The target is an alpha/beta hydrolase from Bacteroidota: MSKIKTLYLHGLDSLPVSQKNEMMEKVGFEVFAPKIDYRIEKNIYQNLRQKIIERKIEFLIGSSLGGYISFWLGEDLGLPCLLYNPAMTYSNQLDAYIPEIALGKCPARFIVIGNRDEVVDPNENLNFFRQLNIDNCYQRIIVCEWLAHQIDFQSFEELIAWAATSYRVFKKSL

The starting design is a 65-residue minibinder: MSLAHLDDVFEYALRRLGLDPAEYTARLASEEEDYFVFFVRKGSSDVAYIIRITREELERWLRRR

Predicted structure:
Amino acid sequence: MSKIKTLYLHGLDSLPVSQKNEMMEKVGFEVFAPKIDYRIEKNIYQNLRQKIIERKIEFLIGSSLGGYISFWLGEDLGLPCLLYNPAMTYSNQLDAYIPEIALGKCPARFIVIGNRDEVVDPNENLNFFRQLNIDNCYQRIIVCEWLAHQIDFQSFEELIAWAATSYRVFKKSL
Amino acid sequence: MSLAHLDDVFEYALRRLGLDPAEYTARLASEEEDYFVFFVRKGSSDVAYIIRITREELERWLRRR
Repeated sequence: MSKIKTLYLHGLDSLPVSQKNEMMEKVGFEVFAPKIDYRIEKNIYQNLRQKIIERKIEFLIGSSLGGYISFWLGEDLGLPCLLYNPAMTYSNQLDAYIPEIALGKCPARFIVIGNRDEVVDPNENLNFFRQLNIDNCYQRIIVCEWLAHQIDFQSFEELIAWAATSYRVFKKSL
Repeated sequence: MSLAHLDDVFEYALRRLGLDPAEYTARLASEEEDYFVFFVRKGSSDVAYIIRITREELERWLRRR
């Protein structure tokens, strides 16, 4: 089965990690995971947008701030996404400028909400996605009872497998 | 896990999450060496809960029933 060309976006003050790349590759994602200094780099959104086009990226995966950016890139470019504890309530942090984007282009969205997340409130995050009310988006939310804001390797591996399976189910339904 | 205990396991998973068995169902997602993973959902909702229950924890609960 051909690999899905994927952009992975880490969170604020985090780094891409080869172990996570390997886990994503194992379940069929061909991963481009750039190191981003959200505090220093300028024009991050537009640069990522250009990279997506140039590399023919087909899927977005993002954690925390990277999840927030992945959500909007997915709406902008009509790409499916997997969002780990996305930081939807911290939209104004640093130079992560998001242009005004109309909702409705993202075909599929898979959200992991850590029930023990003390940085991004899990109930507020759940309510945000439940209130989007977008008929044309295949949206699936998993609330992970044991997960906090930081995602350990074992949990990442389990949840990426859930997401890959869910995406295959979505693709077969087309 | 034996089929005779499967309903008991699902009951425990729902109880641990504080969810009403009349409204929610549980499904065994995987069986690992030290724990079980369950998905819990209400009907066809797009929201599911996932929980880990250790073998020791489950065995204690089953002994008390």

The site centres on a target strand, Q139 to C144, and the loop residues E145 and W146. Nearby helices contribute L126, F129 and R130, along with Q154, S155, E158 and W162. The binder's third strand pairs with the target strand, with backbone hydrogen bonds running from binder D46, A48 and I50 to target I141, V143 and E145. Residues numbered above 100 always belong to the target, and every substitution is in the binder. All structures and all judgements about binding here come from computation, not from experiment.

Step 1 applies Y35R/D46W/I50W to the starting design and ranks far worse. On the binder's second strand, Y35 hydrogen bonds to target Q154, whereas R35 finds no lasting partner. Both tryptophans add contacts, W46 around target R130 and Q139 to I141, and W50 with L159 and W162, while binder V47 loses R130. Crowding or the missing tyrosine could be responsible.

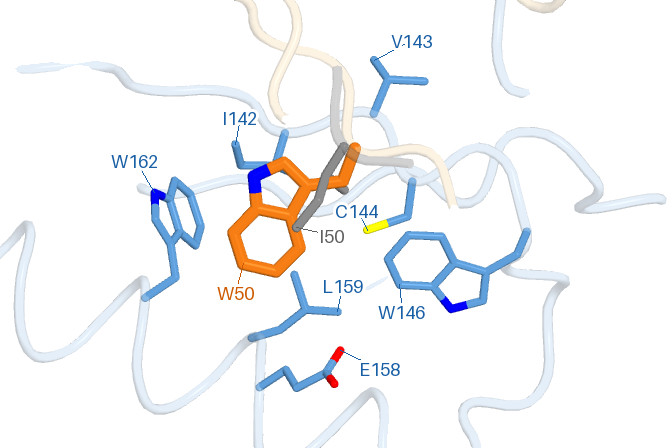
I50W is shown with the old side chain in gray, the new one in orange and target residues, including I142, W146, L159 and W162, in blue. The close-ups each come from a single predicted structure, whose polar contacts are dashed; only those that persist from model to model count as bonds in the text.

Step 2, S45Q/D46W/V47W, is a predicted loss. Loop position 45 makes no steady contact as either residue. W46 lies against target F129, R130 and I141 but lacks the backbone hydrogen bond that D46 makes to I141, and W47 trades R130 for V143. The bulky neighbours may be disturbing this end of the strand pairing.

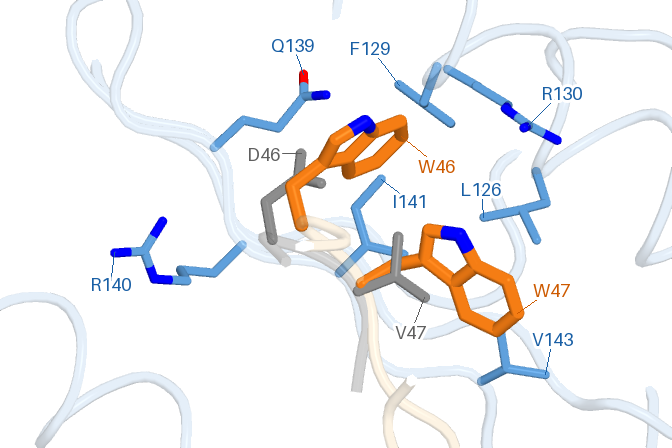
D46W and V47W appear with target L126, F129, R130, I141 and V143.

Step 3 makes I50A in the third strand and ranks better. Alanine retains the isoleucine's contacts with target I142, C144 and W146, as well as its backbone bonds to V143 and E145. Elsewhere, binder Y35 now rests against E158, and R52 gains a hydrogen bond to S155. A smaller side chain plausibly lets the binder's sheet settle closer to that target helix. The I50A variant becomes the working design.

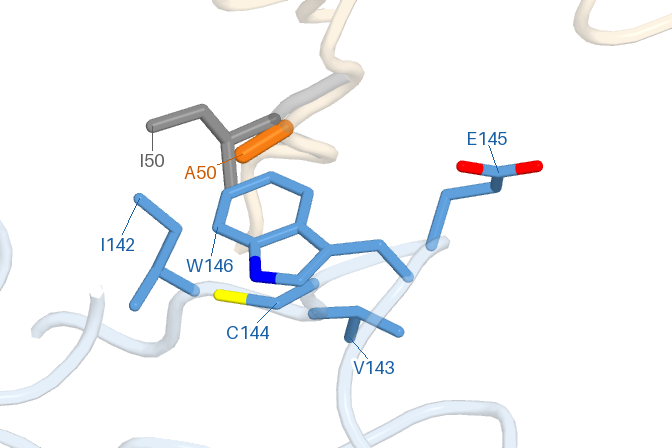
I50A is drawn beside the target stretch from I142 to W146.

Step 4, V47I/I51A, leaves the ranking about level. I47 meets the same target residues as valine, L126, R130 and I141. A51 only grazes E145 and W146, where isoleucine leans on E145, which suggests that this side-chain contact contributes little. Neither substitution is kept.

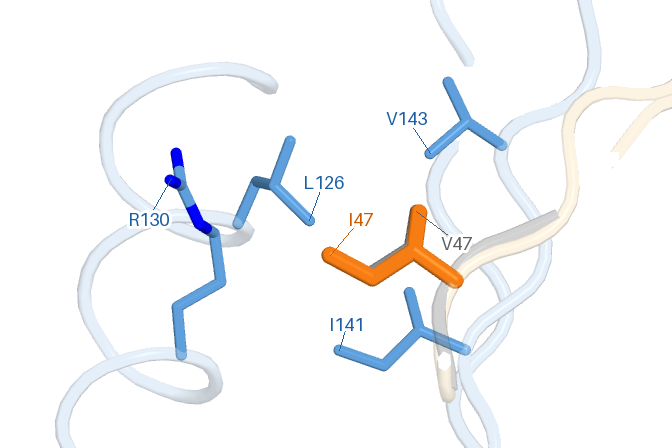
V47I is shown among target L126, R130, I141 and V143.

Step 5 tries I51L/R52S and ranks worse. Leucine preserves the contact with target E145. Serine still touches W146, but it gives up the arginine's salt bridge to E158 and hydrogen bond to S155, and binder Y35 no longer lies against E158. The short, uncharged side chain at 52 is the likelier cause.

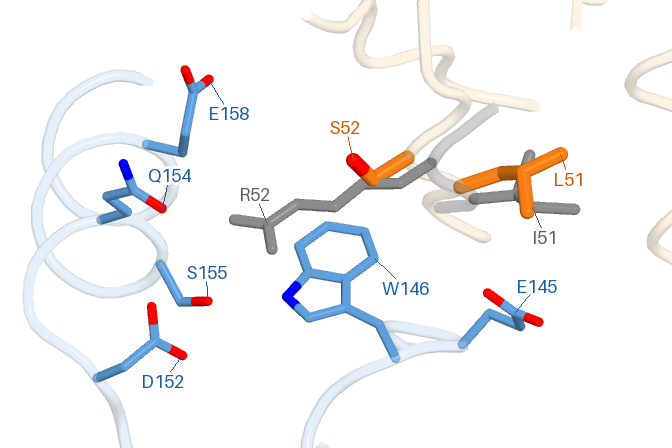
R52S and I51L appear with target E145, W146, S155 and E158.

Step 6, A50M/R52Y, brings a large predicted loss. Methionine extends to target E158 and L159, while tyrosine keeps only the W146 contact of R52. Binder S30 gains a hydrogen bond to E158, but Y35 loses its hold on that residue and L17 leaves E145. Renewed bulk at 50 and the loss of positive charge at 52 may both contribute.

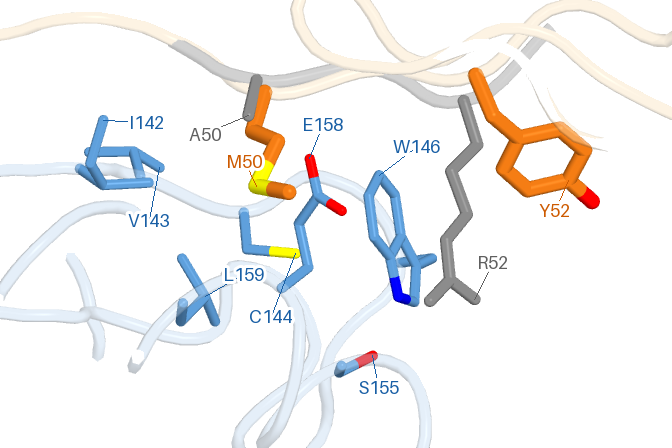
A50M and R52Y are drawn with target I142, W146, S155, E158 and L159.

In step 7, Y35N/R52E ranks far worse. The working design's Y35 hydrogen bonds to target Q154 and E158, and the shorter asparagine holds neither. E52 stays against W146 but loses S155 and places a negative charge beside E158, where there was a salt bridge. Repulsion and lost polar contacts probably outweigh a new contact between binder V37 and W146.

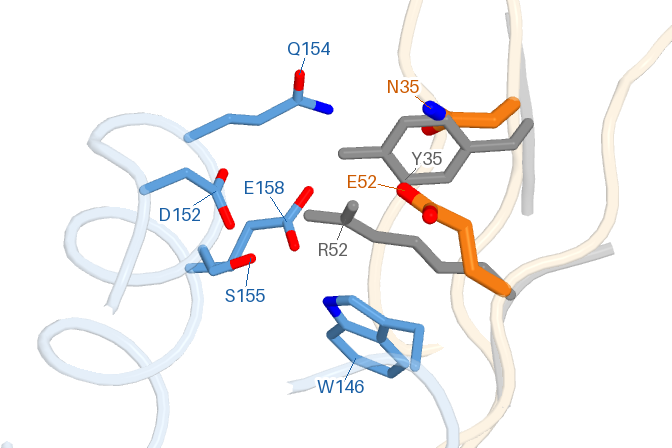
R52E and Y35N are shown near target W146, Q154, S155 and E158.

Step 8 makes R16K in the binder's first helix, with no real change in rank. The arginine forms a salt bridge with target E145, while lysine, despite having the same charge, makes no persistent contact. That bridge therefore appears dispensable. The working design retains R16.

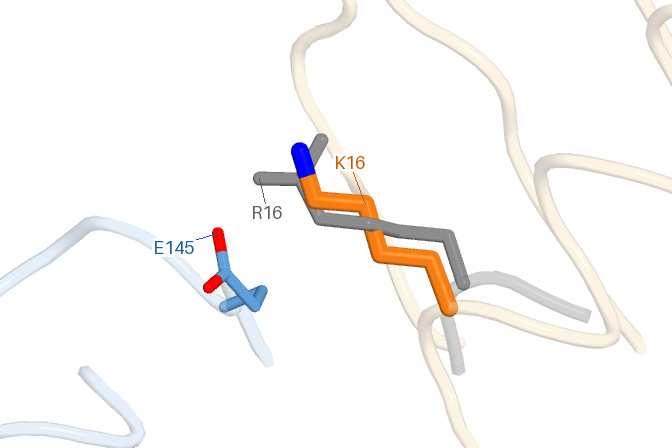
R16K is drawn with target E145.

Step 9, D46E, also ranks about the same. In the loop before the third strand, glutamate keeps the backbone bond to target I141 and reaches far enough to hydrogen bond with Q139. The added bond seems to be worth little, perhaps because water competes for such polar groups, and the substitution is not adopted here.

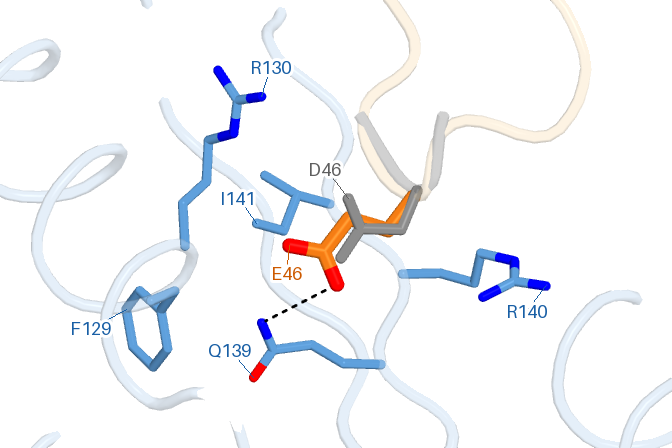
D46E appears beside target R130, Q139, R140 and I141.

Step 10 places V37K on the second strand, for a large predicted loss. Valine only brushes target W146 and E158, whereas lysine forms a salt bridge with E158. Meanwhile, binder Y35 loses its packing against E158, F39 loses W162, and R52 loses its bond to S155. The long, charged side chain apparently disrupts its neighbours at a cost greater than the new bridge repays.

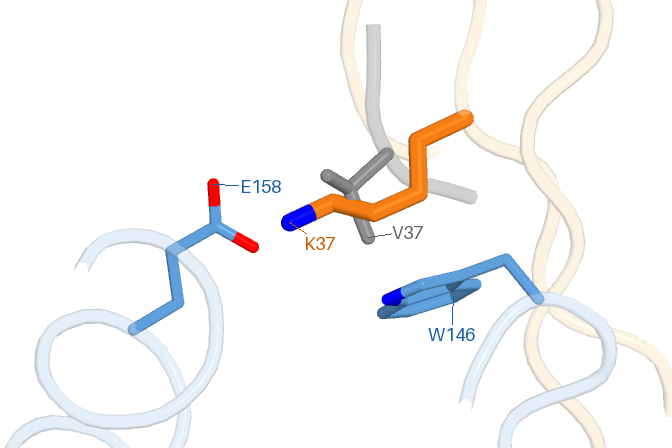
V37K is shown with target W146 and E158.

Step 11, D46A/R52F, ranks far worse. A46 maintains the backbone bond to target I141, so little visibly changes there. F52 lies against W146 but can offer neither a charge to E158 nor a hydrogen bond to S155, and Y35 again loses its packing against E158. Covering W146 does not seem to be enough at position 52.

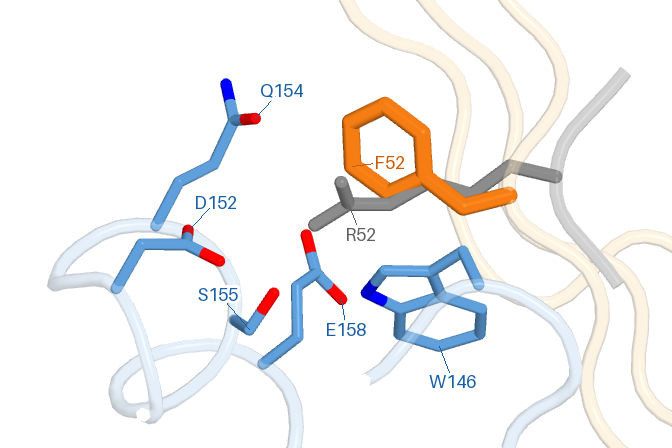
R52F is drawn among target W146, D152, Q154, S155 and E158.

Step 12 combines R16K/D46E/A48I and yields a predicted gain. As before, K16 drops the bridge to target E145 and E46 adds a bond to Q139. On the third strand, I48 keeps the alanine's backbone bonds to I141 and V143 and adds hydrophobic contact with I142. Since the other two substitutions are each neutral alone, A48I is the probable source, and its branched side chain is well suited to a strand. All three enter the working design.

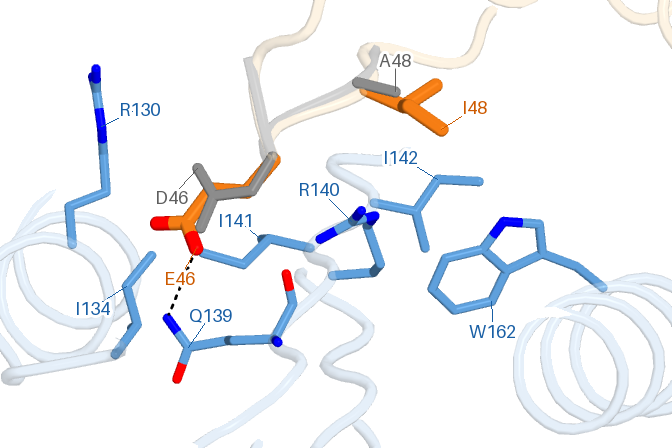
D46E and A48I appear with target Q139, I141, I142 and W162.

With Y49M/I51M, step 13 ranks far worse. Y49 rests on target V143 and I51 on E145, but neither methionine keeps a stable contact, and the binder adopts a different pose. Replacing two strand-favoring residues with flexible ones may unsettle the pairing. The tolerance of alanine at 51 in step 4 points toward Y49, although Y49M is not tested alone.

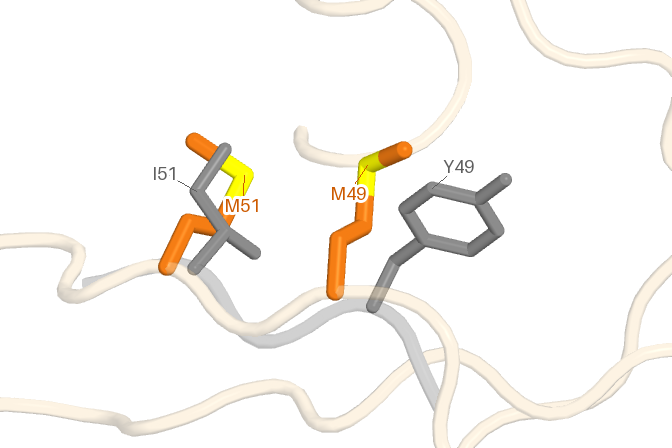
Y49M and I51M are shown with the old binder laid onto the new pose and no target residue near enough to draw.

Step 14, S30V/F39H, ranks better. On the first strand, valine lies against target E158, where serine has no steady contact. On the second, histidine keeps the phenylalanine's contact with I142 but gives up W162. Binder I48 now reaches W162, and V37 settles against W146. The gain may reflect a closer fit across this face of the sheet, but it cannot be assigned to either substitution. Both are carried forward.

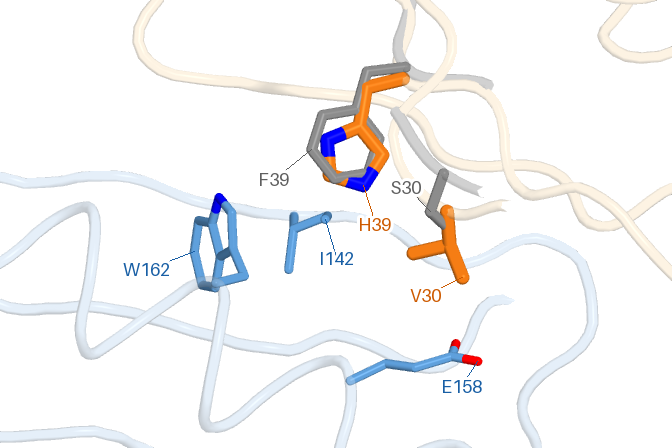
F39H and S30V are drawn with target I142, E158 and W162.

Step 15, E46Q/R52V, is a large predicted loss. The variant cannot be placed reliably on the target, so its contacts cannot be read. Valine is chemically unable to reproduce the bonds from R52 to target S155 and E158, which fits the other replacements at 52, though a part for E46Q is not excluded.

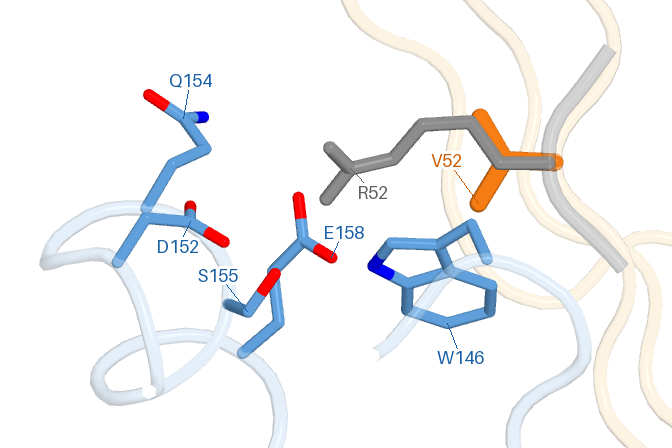
R52V is shown near target W146, S155 and E158, with the variant laid onto the earlier design's pose.

Step 16 introduces F36Y, and the ranking is essentially unchanged. This second-strand position does not engage the target with either ring, so the added hydroxyl presumably has no partner there. F36 stays.

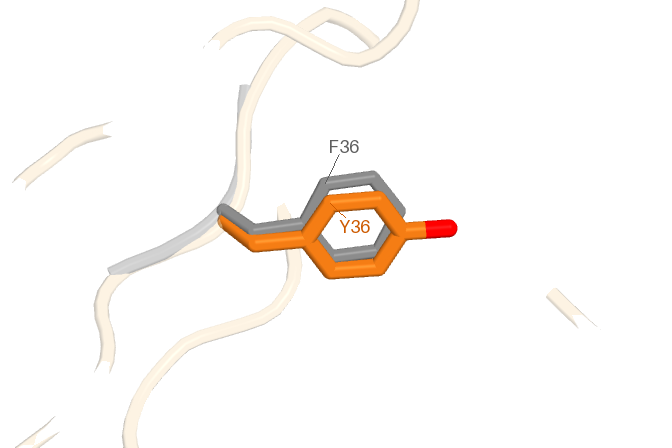
F36Y appears with no target residue close enough to draw.

Step 17, E32N/V47I/Y49W, comes out about even. Loop residue E32 hydrogen bonds to target Q154 but sits near the like charge of E158, and asparagine, which only skims both, may remove a benefit and a penalty together. I47 repeats the valine's contacts, while W49 keeps V143 and adds L126. None is carried forward.

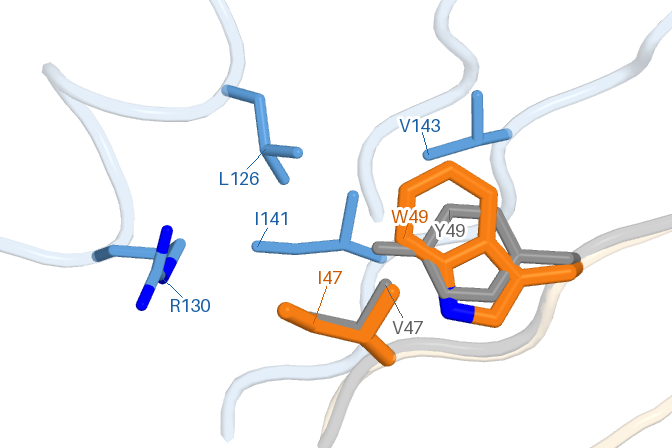
V47I and Y49W are drawn with target L126, R130, I141 and V143.

Step 18 makes D7E/L62I and ranks about the same as the working design. These conservative substitutions lie in the binder's first and second helices, and neither position has a steady target contact before or after. They are not kept.

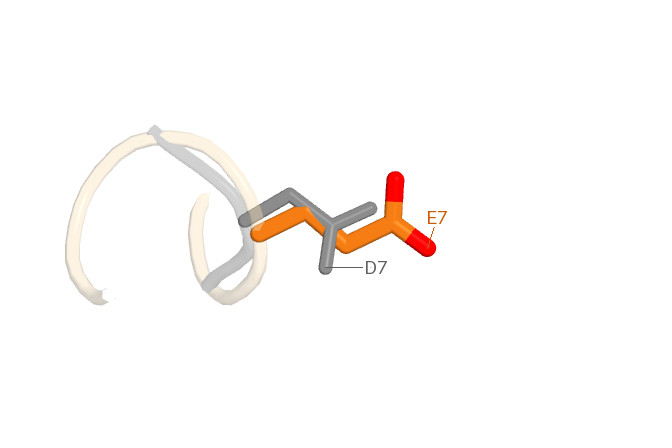
D7E is shown without target residues, as none lies near enough to draw.

The best design overall is the one from step 14, which carries R16K/S30V/F39H/D46E/A48I/I50A. It ranks far better than the start and has a confidently predicted interface.

Its sequence is: MSLAHLDDVFEYALRKLGLDPAEYTARLAVEEEDYFVFHVRKGSSEVIYAIRITREELERWLRRR

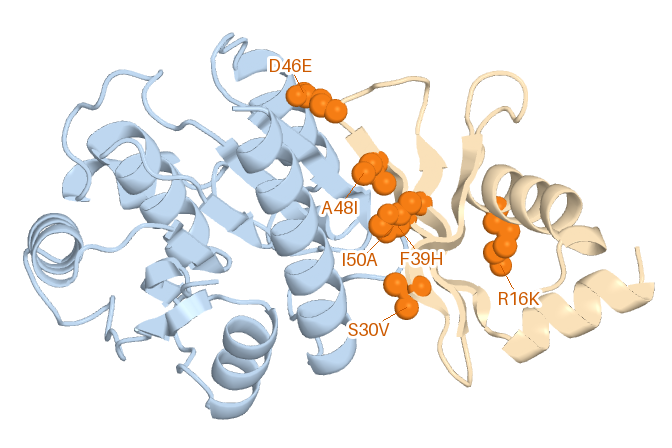
The whole final complex is shown with the target in pale blue, the binder in pale orange and the side chains that differ from the start as orange spheres.

Against this target, the predictions favor a binder strand whose backbone at positions 46, 48 and 50 pairs with target I141, V143 and E145. Side-chain size along it needs to match each spot: alanine at 50, facing I142, C144 and W146, and probably a larger branched hydrophobic residue at 48, reaching I142 and W162. On the opposite face, valine or isoleucine at 47 covers L126, R130 and I141, and an aromatic residue at 49 covers V143.

At the target helix bearing Q154, S155 and E158, the predictions favor arginine at binder position 52 and tyrosine at 35. Every variant that replaces either ranks worse, although each also carries other substitutions. Valine at 37 suits the space beside them, and V30 with H39 is favored as a pair. The side-chain bonds from binder 16 to E145 and from 46 to Q139 appear optional.

The changes to avoid, as modelled, are bulk at 50, lysine at 37, a neutral or acidic residue at 52, paired tryptophans at 46 and 47, and paired methionines at 49 and 51. An added contact is unlikely to bring a predicted gain if it disturbs the strand pairing or the polar network around target E158.